At the heart of this site on ADP-ribose pyrophosphatase from Gammaproteobacteria is a glutamate that projects from a β-strand, where the starting nanobody surrounded it with hydrogen-bond donors. All structures and binding effects described here were computed, and nothing was measured.

Target sequence: MRKTLQKTFSQSDVNILSEKTCYSGFLKIKQFQLKCRLFQGGWSEVFTRELVLRTPGVGVLLYDSKLDKLLMIEQFRIGCLQDDQNGPWALELVAGLIEDGEGSADVARREAEEEAGITLNRLISVCEYYNSPGASSEKLSIYCALIDLSNIEEGIFGLASEAENIRSIIIDRSTAEAAVQSGQINNAMSIIAIQWLALNLHELQHDQ

Starting nanobody (VHH): EVQLVESGGGLVQAGGSLRLSCVASGITLSTYYVAWYRQPPGNERDWVATILYDATFYADSVKGRFTVSRDNAKNTLYLQMNSLEPEDTATYYCWDGFKDIWGQGTLVTVSS

Predicted starting complex, target first:
Amino acid sequence: MRKTLQKTFSQSDVNILSEKTCYSGFLKIKQFQLKCRLFQGGWSEVFTRELVLRTPGVGVLLYDSKLDKLLMIEQFRIGCLQDDQNGPWALELVAGLIEDGEGSADVARREAEEEAGITLNRLISVCEYYNSPGASSEKLSIYCALIDLSNIEEGIFGLASEAENIRSIIIDRSTAEAAVQSGQINNAMSIIAIQWLALNLHELQHDQ
Amino acid sequence: EVQLVESGGGLVQAGGSLRLSCVASGITLSTYYVAWYRQPPGNERDWVATILYDATFYADSVKGRFTVSRDNAKNTLYLQMNSLEPEDTATYYCWDGFKDIWGQGTLVTVSS
């Protein structure tokens, strides 16, 4: 019987033999040759893994607890280009990458201004998670910000110099929950945030 | 100008120690992915040690003897080399693995 959740192996059970750059453009792809400890004992044969190297990222769920509404964004995502019922424009949280020397909360505030035109105050920490640990180092932080949407209009945002074209969208929280169920909202960060909100709704609405 | 400059190499007897430094100028050294490589005379460049985010990894041949570290305030990557062996003789290179920028190298010679 397990008393606590405990993993068998740690970083000391990995042996890196070589590393090299496979591609260095917008994406950074590294290749490793390595060995790992085996659960049945001993070490594995040498094997190869590729890693897409990403800076950490942050997303912020923008929630008006009085109106029970969310502000989300819509933008083109190359990862959704293929035969998807919902097409390659995704409904997402306000989000961005954490550059060297930045804190995650500061990025959340900056991205909210850039992508939605909103100044944030208090941030509530939702979670951190690895987005695709089988192939990517991307680790994401999610915040929730309580905002006032009563005088906010939907708009167009983004940096033309970076080919960013972003539409802000104000929707009912219940509509967002239904969109998660139907697959219209189909990215992990948004799904996690909207479901977290549903689990914490009582507390957030009573904090008025 | 953007560059990485290694220093601290030299001649040392087997069993001795050296500390290598790599100072970045014109750019902030990556806080996510930096490494040391070495090129023994007449051989290809071999991986030595990496800092990946907050984790450190070492080649088998240097584990327990070498320590990689960095000082972000000084924009500097370090390699502390202890218990040096003649097989450690090489030109040591600093690498910003995220920005894909190499230093010019510093020669370490370990005499028997």

Residues are numbered sequentially along each chain, not by an antibody scheme. The glutamate, target E19, accepted hydrogen bonds from binder Y33, W47 and T50. Binder Y33 also lay against target K30 and L53, while binder Y32 rested on the target loop at T55 and P56. Both chains had an aspartate at position 100.

## Variant 1: T31S, V34N, K99R

In CDR1, T31S changed a residue hydrogen-bonded to target D100, and V34N one with no steady target contact. In CDR3, K99R replaced a lysine salt-bridged to target D100. The variant was a far poorer predicted binder and could not be placed reliably on the target. Position 34 normally faces the nanobody core, so a polar asparagine may have disturbed the fold, although the mutations were not separated.

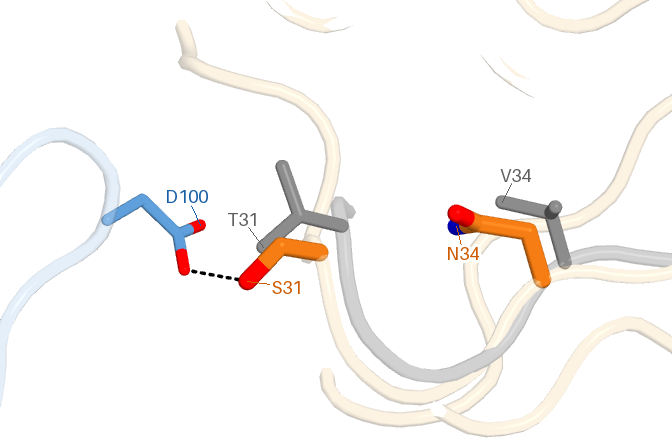
T31S and V34N with target D100, showing old side chains in gray, new ones in orange and target residues in blue. The close-ups each come from a single predicted structure, whose polar contacts are dashed; some don't hold up in repeat predictions, and the text doesn't count them.

## Variant 2: T28Y, L52F, F98G

T28Y, L52F and F98G altered one position in each CDR. T28 had made no lasting contact, L52 had grazed target L53, and F98 had lain against target L53, R54 and T55. Predicted binding was stronger, and this became the best design so far.

Y28 now rested on target D100 and G101, and F52 covered target L51, L53 and S137, while G98 made no steady contact. Binder Y37 gained a hydrogen bond to target K30, although those from binder T31, Y32 and T50 to target D100, I98 and E19, respectively, were lost. A phenyl ring plausibly suited the leucine patch, but the gain belonged to the combination.

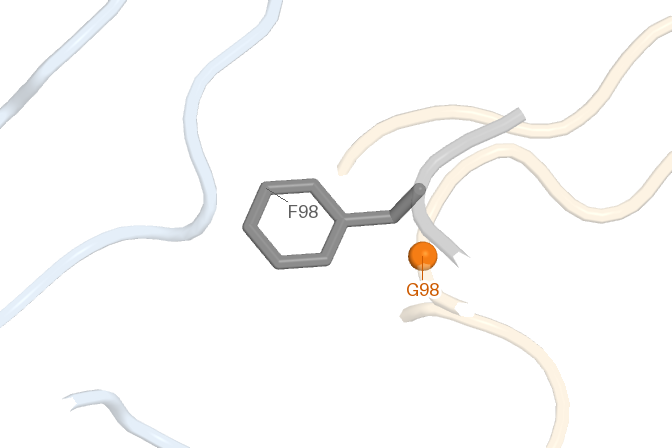
F98G, with the old binder laid onto the new pose and no target residue near enough to draw.

## Variant 3: Y32G, A55L, D100K

Y32G removed a CDR1 ring lying along target R54, T55 and P56, and A55L enlarged a CDR2 residue that brushed target Q11. D100K reversed the charge of a CDR3 aspartate that hydrogen-bonded to target S24 and touched target K28. The modelled interaction became much weaker, with no dependable binding geometry. Lost aromatic packing and repulsion from target K28 were both plausible causes.

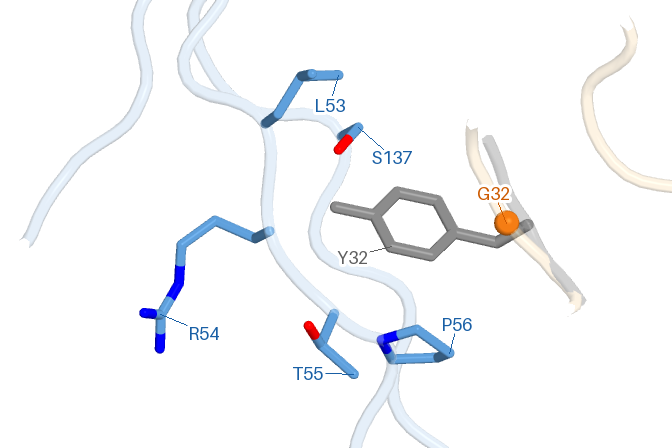
Y32G, with the variant laid onto the earlier design's pose, beside target L53, R54, T55, P56 and S137.

## Variant 4: T31K, G97D

T31K changed a CDR1 residue whose backbone hydrogen-bonded to target D100, and G97D a CDR3 glycine just reaching target K28. Together they were predicted to stabilize the complex, and both were carried forward.

K31 lightly touched target E102, and D97 grazed target K28 and L53. An unfavorable approach of binder D96 to target D100 disappeared, as did packing of binder Y32 on target R54. Each new charge lay near an opposite one, suggesting a better electrostatic match, though such light contacts left the cause uncertain.

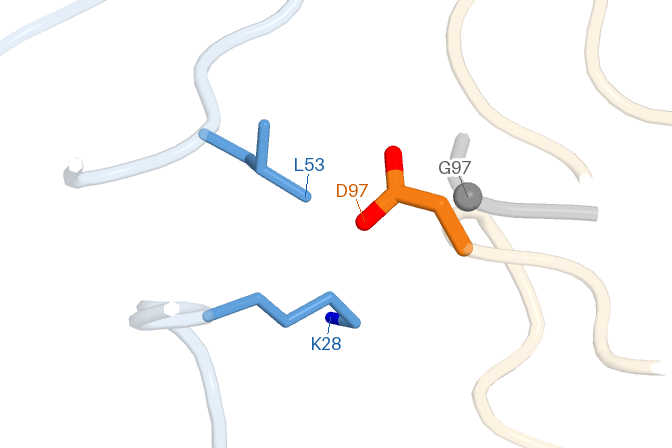
G97D beside target K28 and L53.

## Variant 5: K99R

K99R was made alone, at a CDR3 lysine that by now scarcely reached target D100. Predicted binding was essentially unchanged, and the lysine was kept. R99 made no steady contact, as might be expected of a peripheral position. This suggested that the CDR1 mutations had caused the loss in variant 1, although the background differed.

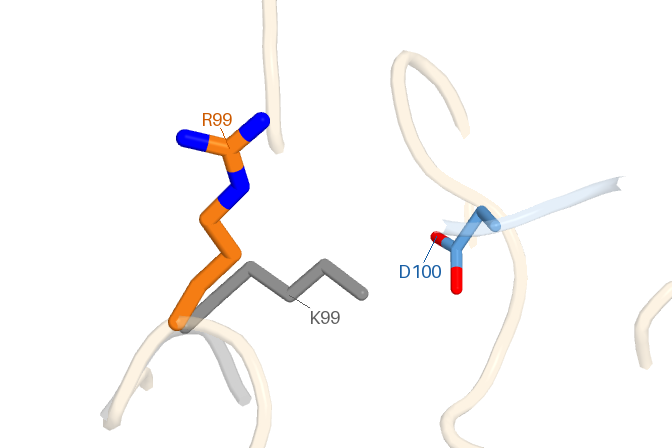
K99R with target D100.

## Variant 6: Y33G, F57R, K99R

Y33G removed the CDR1 side chain that hydrogen-bonded to target E19 and lay against target K30 and L53. F57R replaced a CDR2 ring resting on target I16, and K99R was repeated. The set was predicted to destabilize the complex severely, and no reliable arrangement emerged. Because K99R alone had been neutral, the likely causes were the cavity at position 33, a charge placed against the target's isoleucine, or both.

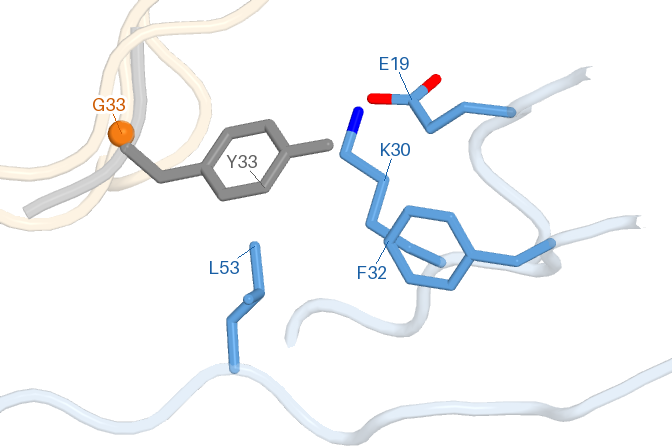
Y33G, with the variant laid onto the earlier design's pose, among target E19, K30, F32 and L53.

## Variant 7: Y32W

Y32W enlarged the CDR1 ring that sat on target T55 and P56. The mutation was expected neither to help nor to hurt, and it was not adopted. W32 kept both contacts and also reached target I98. Either aromatic apparently covered this loop adequately.

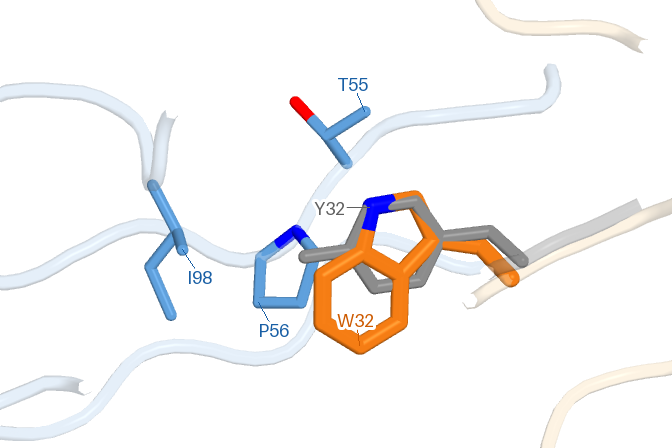
Y32W against target T55, P56 and I98.

## Variant 8: Y53K, D97E, D100E

Y53K replaced a CDR2 tyrosine in slight contact with target P56. D97E and D100E lengthened CDR3 aspartates, the first grazing target K28 and L53, the second engaging target S24 and K28. Predicted binding was much weaker, and the nanobody's position became uncertain. The longer acids may have fitted poorly, or the lysine may have been disfavored near target R54, but there were no trustworthy contacts to distinguish these explanations.

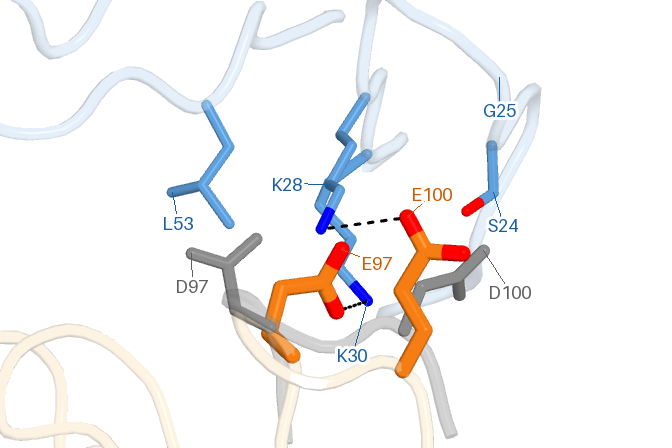
D100E and D97E with target S24, G25, K28, K30 and L53.

## Variant 9: Y58W

Y58W exchanged aromatics at a CDR2 position that only skimmed target I16. The modelled interaction stayed about as strong, and the tyrosine remained. W58 made the same marginal contact, probably lying too far out for a larger ring to matter.

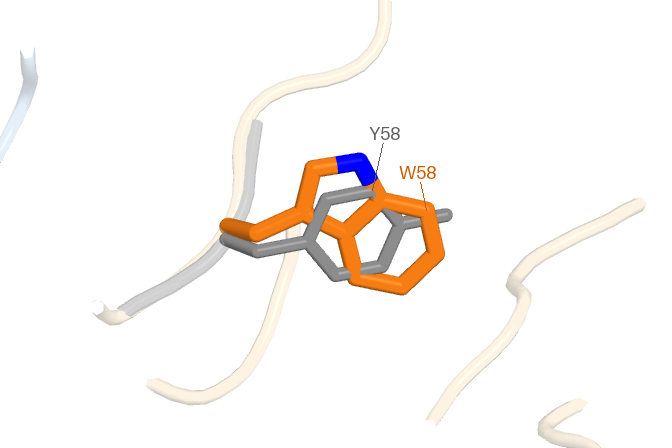
Y58W, with no target residue close enough to be shown.

## Variant 10: Y33F, F52L, K99S

Y33F removed the hydroxyl bonded to target E19, F52L took the ring away from target L51, L53 and S137, and K99S shortened a residue just within reach of target D100. This was a much poorer predicted binder, without a well-defined placement. The starting design had docked with leucine at position 52, so the missing hydroxyl was the leading suspect, though it was not tested alone.

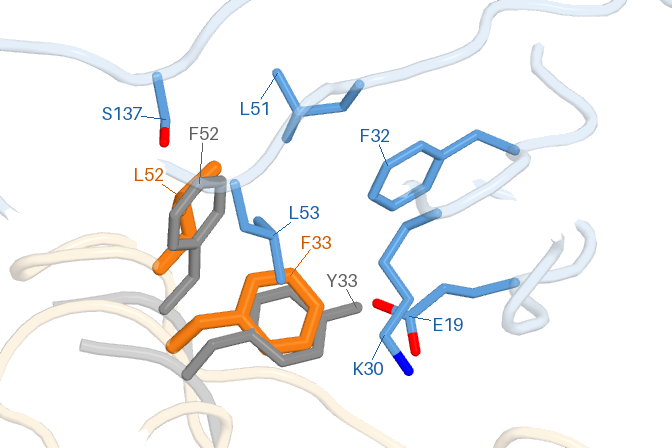
Y33F and F52L with target E19, K30, F32, L51, L53 and S137.

## Variant 11: D100Y

D100Y replaced the binder aspartate that hydrogen-bonded to target S24 and lay against target K28. It was expected to hurt binding and was not kept. Y100 touched both residues but formed no hydrogen bond. Ring packing apparently did not make up for losing that bond and a negative charge beside the lysine.

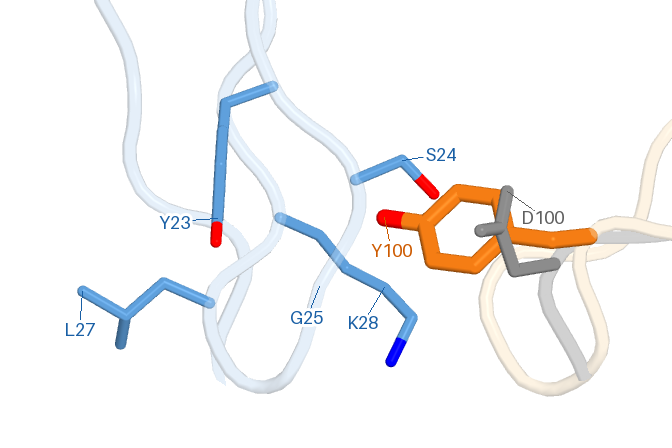
D100Y with target Y23, S24, G25, L27 and K28.

## Variant 12: W95E

W95E put an acid at the base of CDR3, where tryptophan had leaned on target K30. The modelled interaction became stronger, making this the best design so far.

E95 formed a salt bridge with target K30 and a hydrogen bond to target T21. Binder T50 regained its bond to target E19, while binder Y37 lost one to that residue. The backbones of binder G98 and D100 now bonded to target S24, replacing that aspartate's earlier contacts with target S24 and K28. Pairing the lysine's charge seemed more useful than covering it with a ring, and the resettled loop may have contributed.

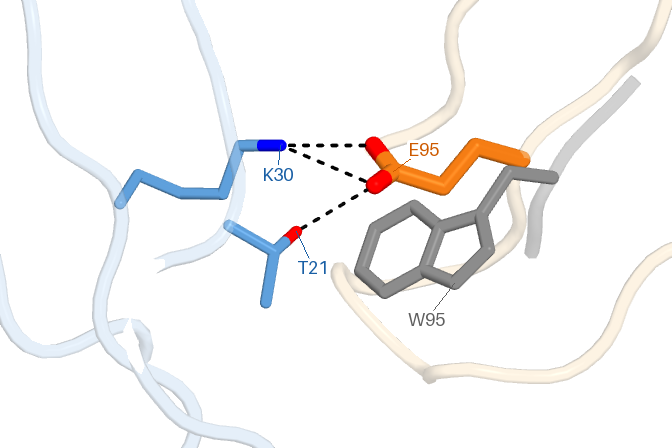
W95E beside target T21 and K30.

## Variant 13: Y28R, E95R

Y28R replaced the CDR1 ring on target D100, and E95R reversed the charge facing target T21 and K30. The pair was predicted to destabilize the complex greatly. R28 only brushed target D100, R95 sat close to the like charge of target K30, and the hydrogen bonds gained in variant 12 disappeared. New salt bridges, from binder D97 to target K30 and binder K99 to target D100, did not compensate. Repulsion at position 95 was the likeliest cause.

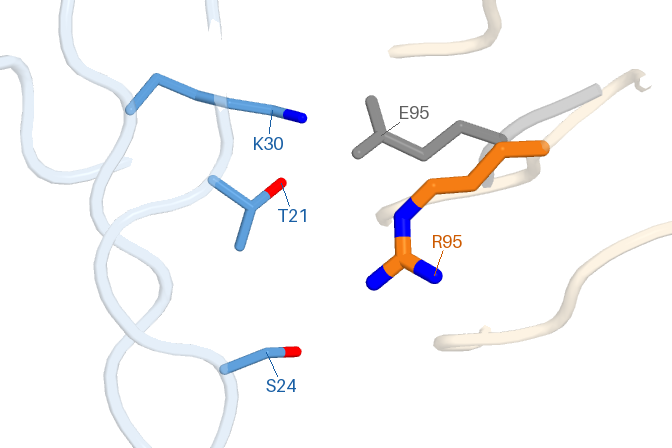
E95R with target T21, S24 and K30.

## Variant 14: Y28R

Y28R alone changed the tyrosine resting on target D100. Predicted binding held roughly level, and the mutation was not retained. R28 lay against the same aspartate without forming a salt bridge. This tolerance pointed to E95R as the damaging mutation in variant 13.

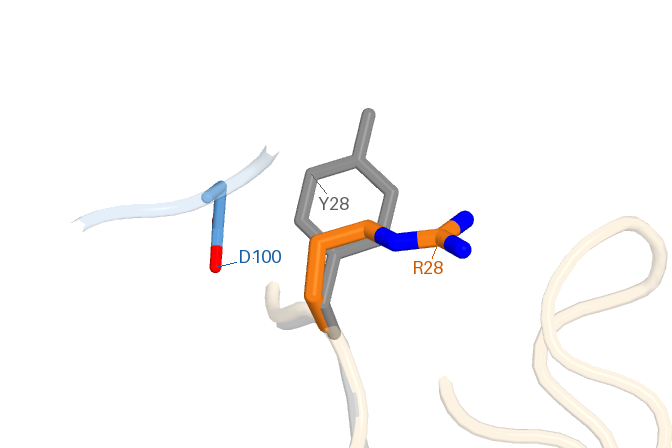
Y28R beside target D100.

## Variant 15: Y32R, K99H

Y32R replaced the ring on target T55 and P56, and K99H changed a lysine that now grazed target S24 and K28. The modelled interaction weakened sharply. R32 lay along target L53, R54 and T55, hydrogen-bonding to T55 and the R54 backbone, but it left P56. H99 settled against target K28, and binder Y28 lost its packing on target D100. The new polar contacts may have been worth less than an aromatic ring on proline, although the histidine could have shared responsibility.

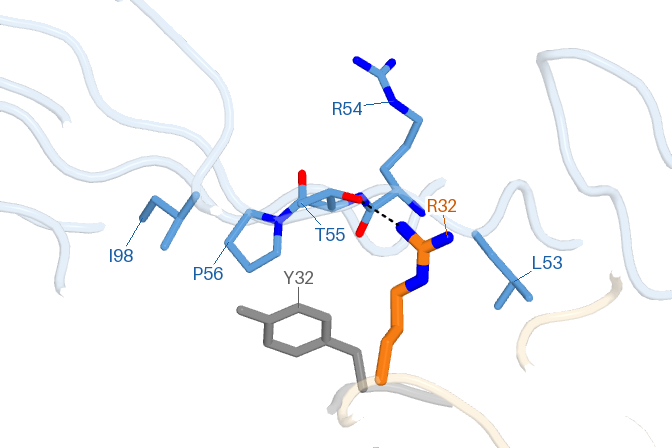
Y32R with target L53, R54, T55, P56 and I98.

## Variant 16: Y33W

Y33W enlarged the residue that bonded to target E19 and lay against target K30 and L53. Predicted binding was far weaker. W33 contacted target E19, K30, F32 and L53 but made no hydrogen bond to the glutamate. Binder W47 gained such a bond, while binder F52 lost its packing on target L53. The position appeared to need both the size and the hydroxyl of tyrosine.

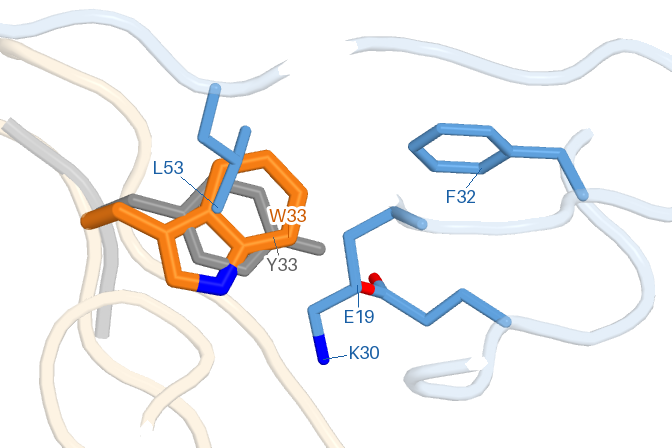
Y33W among target E19, K30, F32 and L53.

## Variant 17: Y33V, F52L

Y33V and F52L put aliphatic side chains in place of the rings that shared target L53, the first also bonding to target E19 and the second covering target L51 and S137. They were expected to hurt binding badly, and no convincing complex was obtained. The smaller residues probably left the leucine patch poorly covered, and valine could not replace the hydrogen bond.

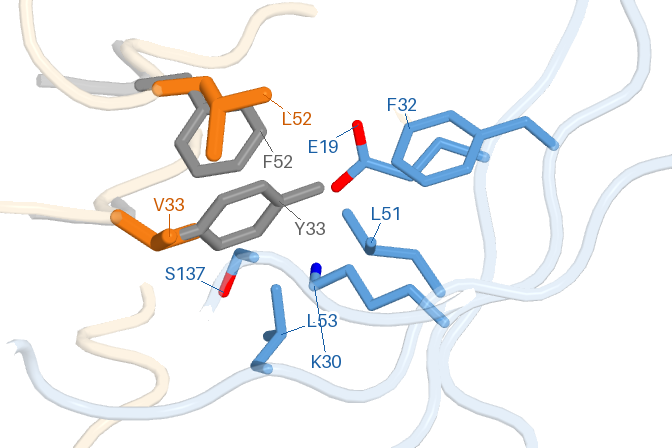
Y33V and F52L with target E19, K30, F32, L51, L53 and S137.

## Variant 18: Y28W, K31R

In CDR1, Y28W changed the ring on target D100, and K31R a lysine lightly touching target G101 and E102. The variant was an about equally good predicted binder, so the best design so far stood. W28 kept the aspartate contact and R31 grazed target G101, suggesting that this edge of the interface accepted similar side chains.

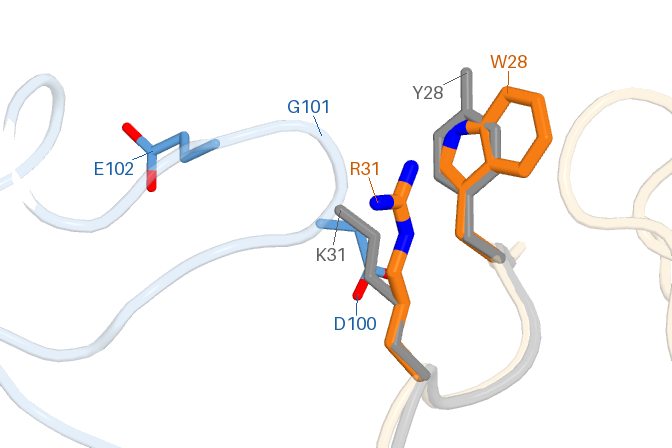
Y28W and K31R with target D100, G101 and E102.

## The final design and what the predictions favored

The best design overall was variant 12, which carried T28Y, T31K, L52F, W95E, G97D and F98G. It was a far better predicted binder than the starting nanobody, and its interface was modelled with confidence.

Final sequence: EVQLVESGGGLVQAGGSLRLSCVASGIYLSKYYVAWYRQPPGNERDWVATIFYDATFYADSVKGRFTVSRDNAKNTLYLQMNSLEPEDTATYYCEDDGKDIWGQGTLVTVSS

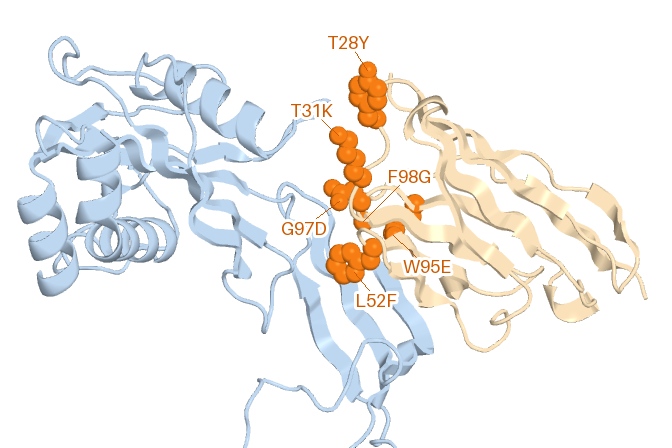
The whole final complex, with the target in pale blue, the binder in pale orange and side chains that differ from the start as orange spheres.

The predictions favored an aromatic center built on tyrosine at binder position 33, which hydrogen-bonded to target E19 and lay against target K30 and L53. Every variant that replaced it fared far worse, although only tryptophan was tried alone. Position 32 suited tyrosine or tryptophan over target T55 and P56. Phenylalanine at 52 covered target L51 and L53, but its contribution was never isolated. Around this center, binder W47 and F57 rested on target I16, and binder Y37 and T50 bonded to target K30 and E19, respectively. Binder D60 and K63 bonded to target N15.

In CDR3, the predictions favored acids facing the target's lysine-bearing strand: glutamate at 95 for target K30 and T21, aspartate at 100 near target S24 and, less certainly, aspartate at 97. Binder positions 28, 31, 58 and 99 tolerated conservative exchanges without gain. The changes to avoid were a positive charge facing target K30, tyrosine in place of binder D100, combinations that removed the ring at position 32, and loss of the tyrosine at position 33.